Client: My target is neurotoxin 8-related gene product 1/2/3 from Androctonus mauritanicus mauritanicus: GVRDAYIADNKNCIFTCYRDSYCKTECIKNGAETGYCIWIGEYGNACWCIKLPNKVPIKVPGKCN

My starting antibody Fv is: VH: QVQLVQSGAEVKKPGASVKVSCKASGYDIKYFPMNWMRQAPGQGLEWMGWIVGSPYIITYADKFQGRVTFTLDTSISTAYMELSRLRSDDTAVYYCARNLGGDDMTRAFDIWGQGTLVTVSS VL: DVVMTQSPLSLPVTLGQPASISCRSSQSLVDGGGFTLLHWYLQKPGQSPQLLIYEVSNRASGVPDRFSGSGSGTDFTLKISRVEAEDVGVYYCMQALGARATFGQGTKLEIK

Computed backbone of the complex, before any changes:
């Protein structure tokens, strides 16, 4: 399955961004349909991926280690 | 072809509310912020805020906070703007416009609706 | 709030002559990634606005090369090298820093 989410690494860290093109590239590399950079909301300046595969880590509440 | 088509002109009395629709075709509105602007007769453009479906985020310009509500119905590809407690100085043409998605133009408004005239008079 | 100030507000020009429109912001429009979020729109008579220039100097698709934009930080200029009749309308600059937008007052370009 897939879901829309803030992509994260294995340490629960968001992909910080300033450009949609960066997030689109990173999301597609990870199997998402596309992605863009969110500047507002809970994490600010974070990549949001569209239809990201469930196997790829996503940001959950808590600290980035 | 990407298009935004808005609902027709409205005439309202002071104190009423108005709800303007903006129907999108050619793309999925869930994934592109939709902006709302207005333009009073003979005046400049004024940004009212935006909404996006994924992630679900709404931003209202400070001037309109508390009086404006943005909603989406993605099943019919339509965005709505509702402005309440109307006054005569809310008479304006109201526009929807999407943020450009992808390729580093995301904060520009590349597609605009045709505009909806709302006249508030007693 | 970021204040956007355009000058002149009224710009009568002779066909074939150059035109220049100034836009000034109350604070820098450079974001944390070094990108300058200043856009220009043209609203022709009776029409919706259309995107003309994005991020200071990039022409939107279909925009003739007689339109150019320049500037940095807080001070921006739109130039039309040779004004044509179809260029008549109101020109707006807009800042888009953060999740908010602010338009300038508009510059009405007319053929005299």
């Amino acid at each position: 399955g897939v879901r829309d989410a803030y992509i994260a690494d294995n340490k629960n860290c968001i992909f910080t961004c300033y450009r949609d093109s960066y997030c689109k590239t990173e999301c597609i590399k990870n199997g998402a349909e596309t992605g863009y950079c969110i500047w507002i909301g809970e994490y600010g300046n974070a990549c949001w991926c569209i239809k990201l595969p469930n196997k790829v880590p996503i940001k959950v509440p808590g600290k980035c280690n | 072809q990407v298009q935004l088509v808005q609902s027709g002109a409205e005439v309202k009395k002071p104190g009423a509310s108005v709800k303007v629709s903006c129907k999108a075709s050619g793309y999925d509105i869930k994934y592109f912020p939709m902006n709302w602007m207005r333009q009073a007769p003979g005046q400049g453009l004024e940004w009212m805020g935006w909404i996006v479906g994924s992630p679900y985020i709404i931003t209202y310009a400070d001037k309109f906070q508390g009086r404006v509500t943005f909603t989406l119905d993605t099943s019919i590809s339509t965005a709505y703007m509702e402005l309440s407690r109307l006054r005569s100085d809310d008479t304006a043409v109201y526009y929807c416009a999407r943020n450009l998605g992808g390729d580093d133009m995301t904060r520009a408004f590349d597609i605009w609706g045709q505009g909806t005239l709302v006249t508030v008079s007693s | 709030d970021v204040v956007m100030t355009q000058s002149p507000l009224s710009l009568p020009v002779t066909l074939g002559q150059p035109a220049s429109i100034s836009c000034r912001s109350s604070q820098s429009l450079v974001d944390g990634g070094g990108f300058t979020l200043l856009h220009w729109y043209l609203q022709k008579p009776g029409q919706s606005p259309q995107l003309l220039i994005y991020e200071v100097s990039n022409r939107a698709s279909g925009v003739p090369d007689r339109f150019s934009g320049s500037g940095s930080g807080t001070d921006f200029t739109l130039k039309i090298s040779r004004v044509e009749a179809e260029d008549v309308g109101v020109y707006y600059c807009m800042q888009a820093l953060g999740a908010r937008a602010t338009f300038g007052q508009g510059t009405k370009l007319e053929i005299k």

Where do they meet?

Consultant: Heavy CDR-H2 lies against the target's strands around Y36, I38 and W48, while CDR-H3 and the light chain meet target Y18, R19 and D20. Numbering is sequential along each chain. All structures and binding outcomes here are computational estimates, and none has been measured.

Client: What about heavy T to K at position 106, light L to E at position 37 and light A to W at position 99?

Consultant: Predicted binding is about the same, so the start remains the current lead. Light W99 adds contact with target W39, but heavy K106 leaves target D20 and heavy D104 loses its salt bridge to target R19. These may cancel.

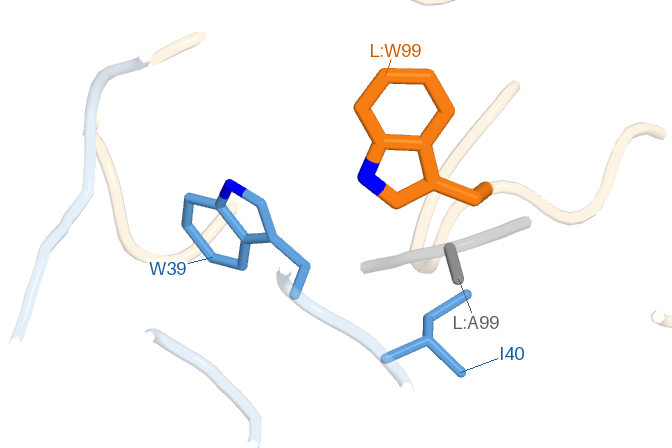
Light A to W at position 99 beside target W39 and I40, with the old side chain gray, the new orange and the target blue. These views use one predicted model apiece and draw its polar contacts as dashes; the text follows the consensus of the predictions, so the two can differ.

Client: And heavy V to I at position 52, light F to Y at position 35 and light A to P at position 99?

Consultant: This candidate is predicted to bind more tightly and becomes the current lead. The longer heavy I52 rests on target Y36, which valine only grazed, and light P99 reaches target W39. That hydrophobic packing may outweigh light Y35 losing target Y18.

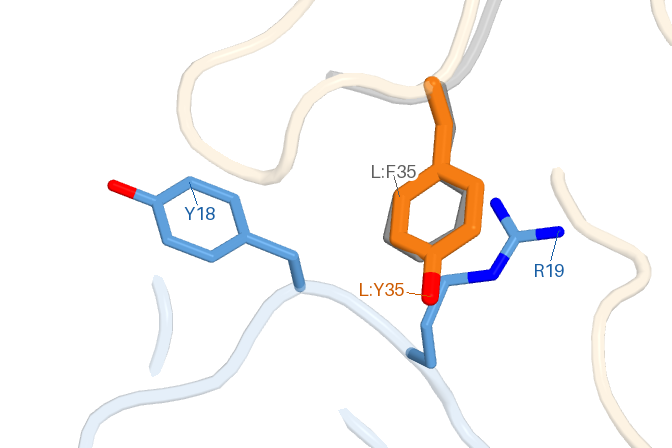
Light F to Y at position 35, with target Y18 and R19.

Client: Heavy I to V at position 52, light G to N at position 33 and light Y to F at position 35?

Consultant: They are predicted to destabilize the complex greatly and are dropped. Heavy V52 contacts target I38 instead of Y36, and heavy Y31 trades its packing on Y36 for a backbone hydrogen bond. Both light substitutions gain contact with target Y18, apparently without compensating.

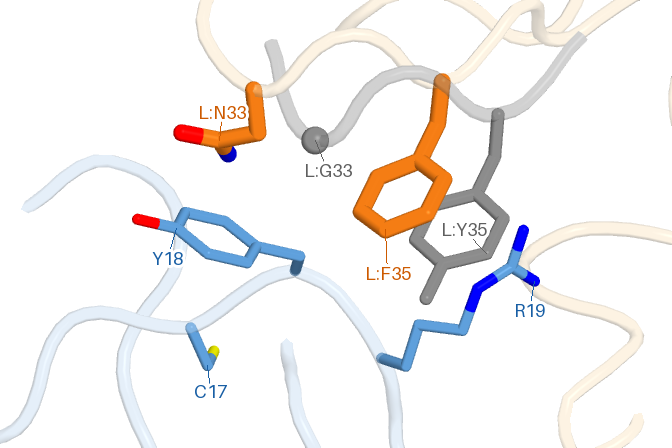
Light Y to F at position 35 and G to N at position 33, near target Y18 and R19.

Client: In the heavy chain, P to R at position 33, D to A at position 103 and T to D at position 106?

Consultant: Predicted binding hardly moves, and the current lead stays. Heavy R33 and D106 form salt bridges with target D20 and R19, respectively. However, heavy A103 loosens contact with target S21, and D106 sits near the negative D20, possibly offsetting the gains.

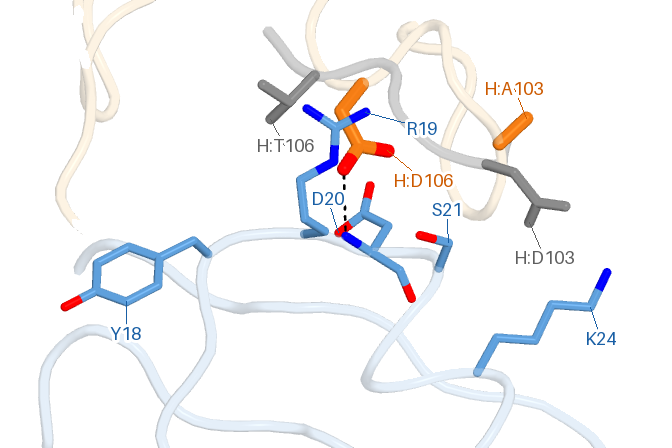
Heavy T to D at position 106 and D to A at position 103, with target R19, D20 and S21.

Client: How about heavy I to H at position 57, light D to W at position 31 and light L to D at position 37?

Consultant: That candidate is predicted to bind far more weakly and is set aside. Heavy H57 still meets target I40, and light W31 gains packing against target Y18 and N45, so the contacts don't explain the loss.

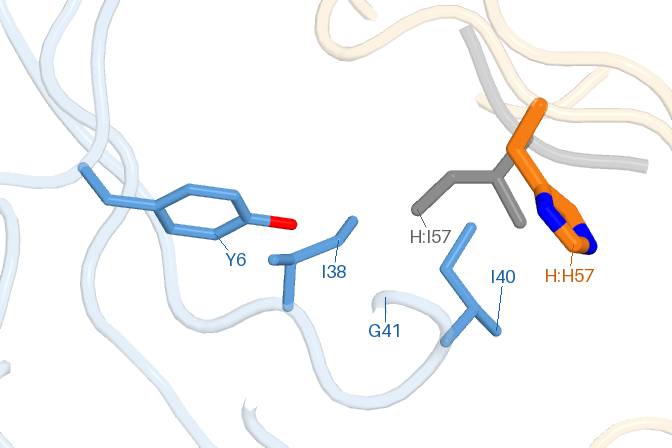
Heavy I to H at position 57, near target I38 and I40.

Client: Heavy L to S at position 100, heavy G to Q at position 101 and light D to N at position 31?

Consultant: Together they are predicted to stabilize the complex, and all carry forward. Heavy Q101 reaches target Y36, which glycine did not. Heavy S100 makes no lasting contact and light N31 only brushes target Y18, though either could help indirectly.

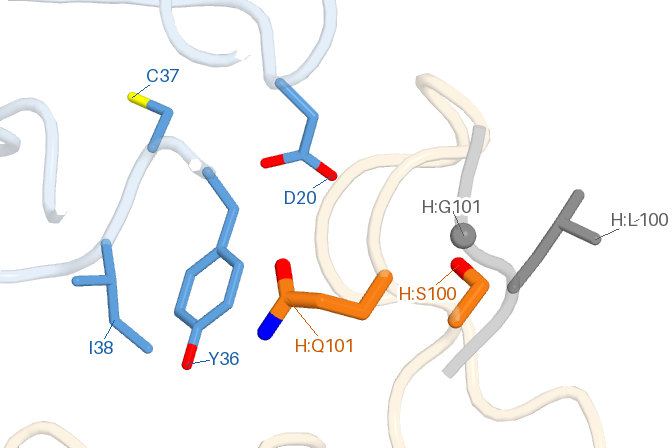
Heavy G to Q at position 101 and L to S at position 100, with target D20 and Y36.

Client: What of heavy M to I at position 34, Q to G at position 101 and T to D at position 106?

Consultant: Predicted binding is essentially unchanged, so none is kept. Heavy G101 gives up target Y36, while heavy D106 turns a hydrogen bond with target R19 into a salt bridge, perhaps an even trade. Heavy I34 stays off the interface.

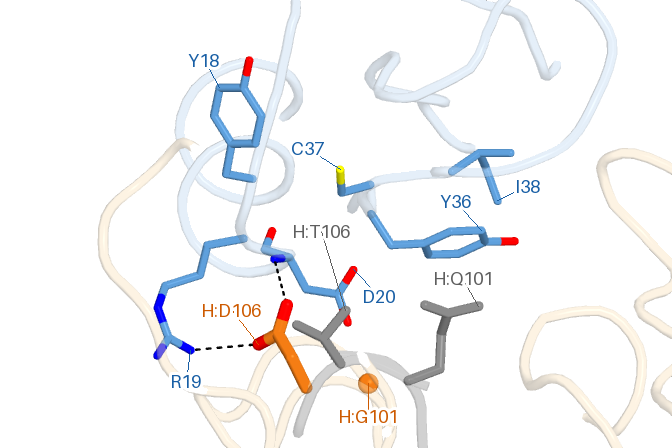
Heavy T to D at position 106 and Q to G at position 101, with target R19, D20 and Y36.

Client: Heavy P to L at position 55, heavy Q to F at position 101 and light G to I at position 32?

Consultant: This one is predicted to bind far more weakly and is dropped. Its placement is too uncertain to read contacts. Heavy P55 had nestled against target Y6, I38 and W48, and its rigid ring may shape CDR-H2, but any of the substitutions could be responsible.

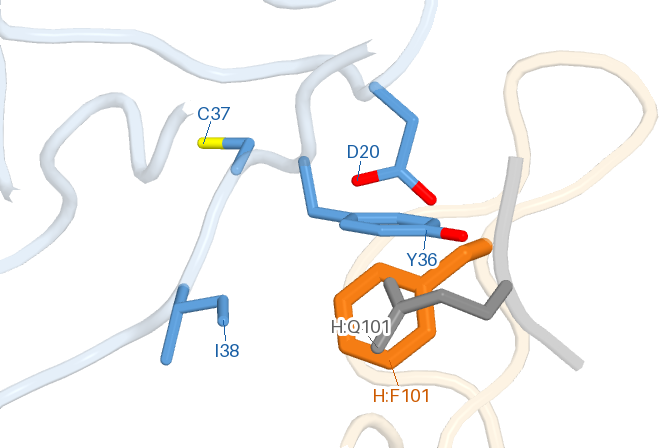
Heavy Q to F at position 101, with target D20 and Y36.

Client: And heavy T to D at position 106, light Y to W at position 35 and light P to W at position 99?

Consultant: Predicted to bind slightly more tightly, this becomes the current lead. Heavy D106 and D104 both gain salt bridges to target R19. Light W35 keeps tyrosine's contacts, while light W99 retains target W39, adds I38 and hydrogen bonds to N45, as suits a broad ring bearing a donor.

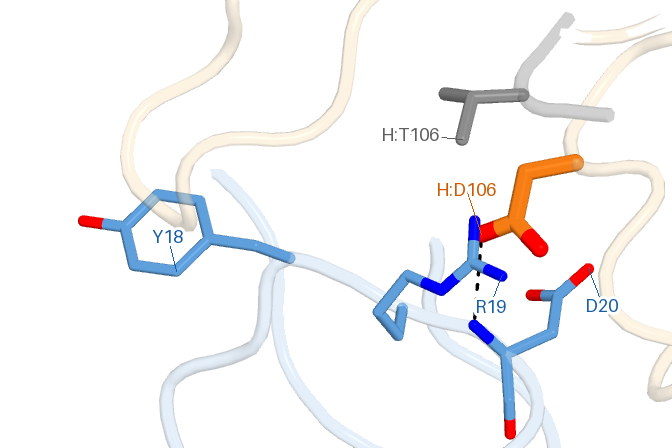
Heavy T to D at position 106, beside target R19 and D20.

Client: In the light chain, W to Y at position 35, L to A at position 37 and W to P at position 99?

Consultant: The prediction is that it probably binds more weakly, so the current lead stands. Light P99 meets target I40 in place of I38, W39 and N45, and heavy CDR-H2 loses packing on I38, a plausible cost. The other substituted positions show no contact change.

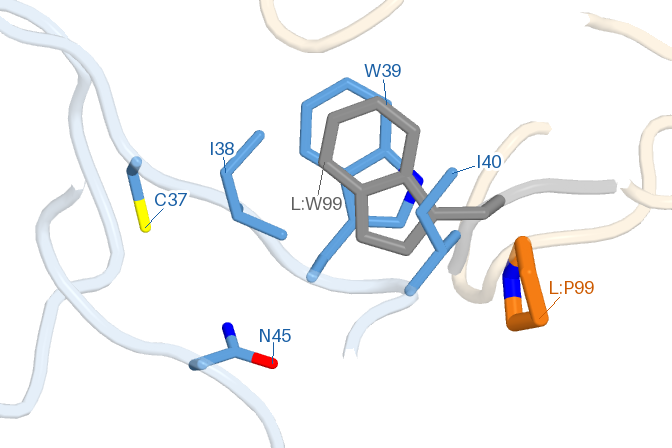
Light W to P at position 99, with target I38, W39, I40 and N45.

Client: Heavy S to R at position 54, heavy S to H at position 100 and light G to F at position 33?

Consultant: These are predicted to destabilize the complex and are not kept. Heavy R54 makes a salt bridge with target D4 but forfeits serine's side-chain hydrogen bonds to target D4 and W48, which may fit better. Light F33 gains packing on target Y18, and heavy H100 remains peripheral.

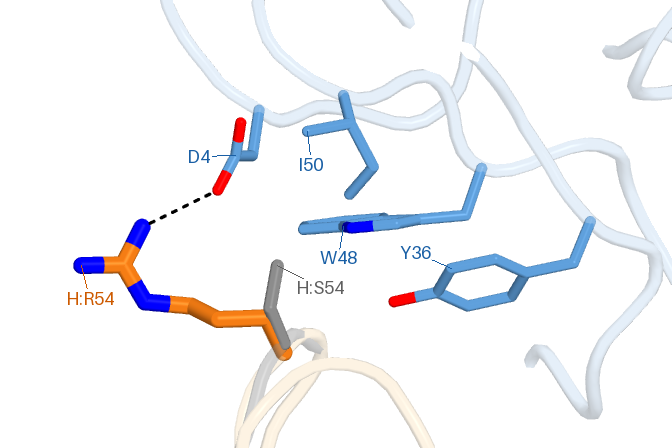
Heavy S to R at position 54, with target D4 and W48.

Client: What about light N to F at position 31, G to Y at position 32 and E to D at position 55?

Consultant: It is predicted to bind more weakly, leaving the current lead in place. Both new rings lean on target Y18, but phenylalanine cannot make light N31's hydrogen bond to that residue's backbone, which may matter. Light D55 preserves the salt bridge to target R19.

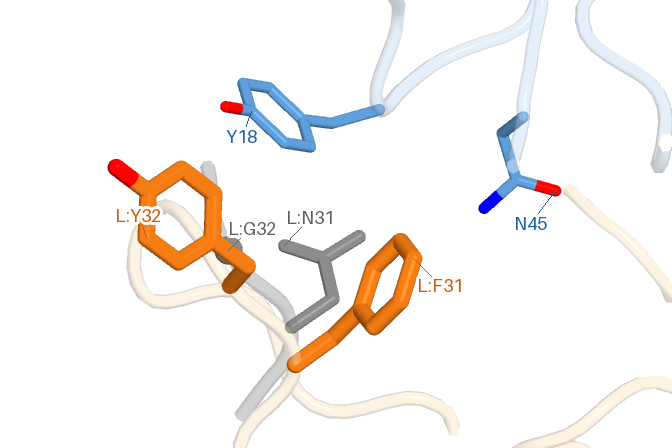
Light N to F at position 31 and G to Y at position 32, near target Y18.

Client: Heavy Y to M at position 31, heavy P to V at position 55 and light G to Y at position 32?

Consultant: The complex is predicted to be greatly destabilized, so these are discarded. No reliable arrangement emerges. Heavy Y31 had covered target Y36 and I50, and heavy P55 target I38 and W48, so removing both rings may undermine packing on the strands.

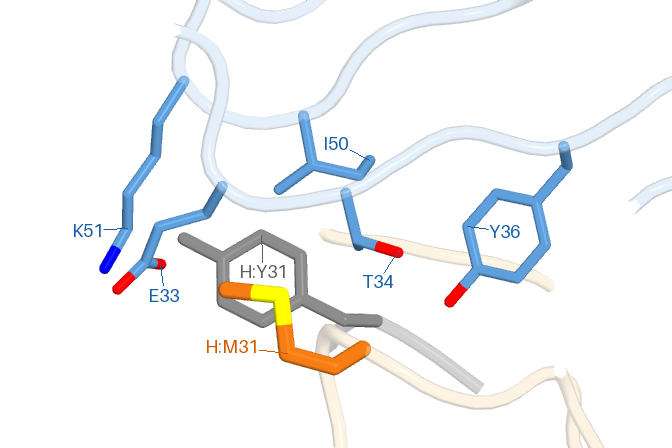
Heavy Y to M at position 31 near target Y36 and I50, with the old binder overlaid on the new pose.

Client: Light G to N at position 33, W to F at position 35 and A to N at position 101?

Consultant: This candidate is predicted to bind more weakly and is dropped. The smaller light F35 loses target Y18, although light N33 picks it up, and light N101 makes no stable contact. Heavy D104 also loses its bonds to target R19 and S21, a possible cause.

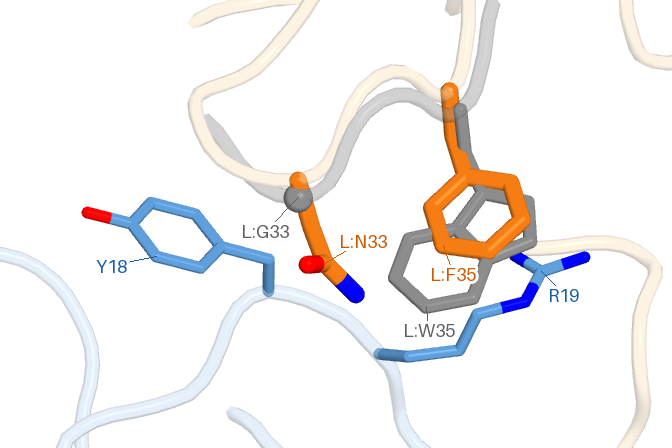
Light W to F at position 35 and G to N at position 33, with target Y18 and R19.

Client: Heavy G to N at position 102, light W to Y at position 35 and light W to P at position 99?

Consultant: With some doubt, they are predicted to destabilize the complex, and the current lead stays. Heavy N102 loses glycine's backbone hydrogen bond to target D20, light Y35 loses target Y18, and light P99 exchanges tryptophan's contacts for target I40. Each could contribute.

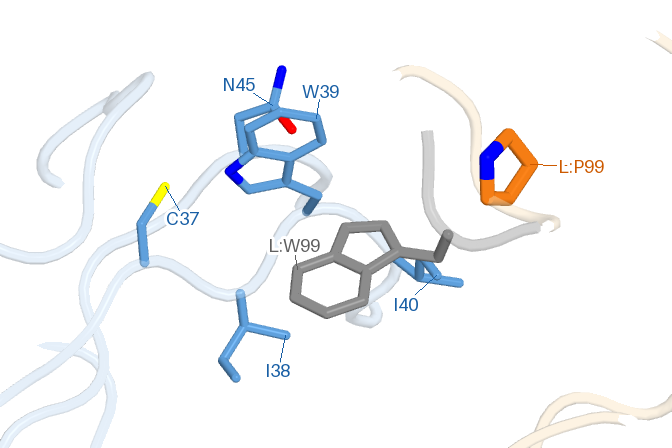
Light W to P at position 99, beside target I38, W39, I40 and N45.

Client: Which candidate ranks highest overall?

Consultant: The one with heavy I52, S100, Q101 and D106 and light N31, W35 and W99. It is predicted to bind far more tightly than the start, with a confidently modelled interface.

Its sequence is: VH: QVQLVQSGAEVKKPGASVKVSCKASGYDIKYFPMNWMRQAPGQGLEWMGWIIGSPYIITYADKFQGRVTFTLDTSISTAYMELSRLRSDDTAVYYCARNSQGDDMDRAFDIWGQGTLVTVSS VL: DVVMTQSPLSLPVTLGQPASISCRSSQSLVNGGGWTLLHWYLQKPGQSPQLLIYEVSNRASGVPDRFSGSGSGTDFTLKISRVEAEDVGVYYCMQALGWRATFGQGTKLEIK

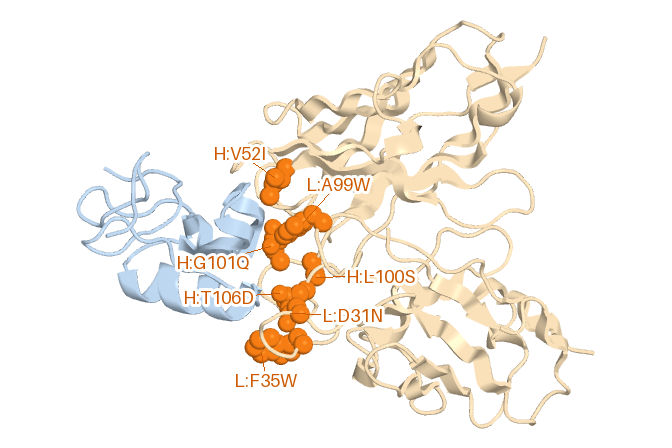
The whole final complex, target pale blue and binder pale orange, with side chains that differ from the start as orange spheres.

Client: So what does this target want from a binder?

Consultant: The substitutions came in groups, so individual preferences are inferences. The predictions favor aromatic and hydrophobic cover over target Y36, I38, W39 and W48, from heavy Y31, W50, I52, P55 and I57 and light W99, with small, polar heavy S54 bonding to target D4 and W48.

Around target R19 they favor acidic side chains, heavy D104 and D106 and light E55, alongside the broad ring of light W35 and an amide at light 31 for target Y18's backbone. Heavy D106 and light W99 also appear in candidates with no predicted gain, so context matters.

They argue against replacing heavy P55 or enlarging light G32 and G33: every candidate doing so is predicted to bind more weakly, even when it adds packing on target Y18.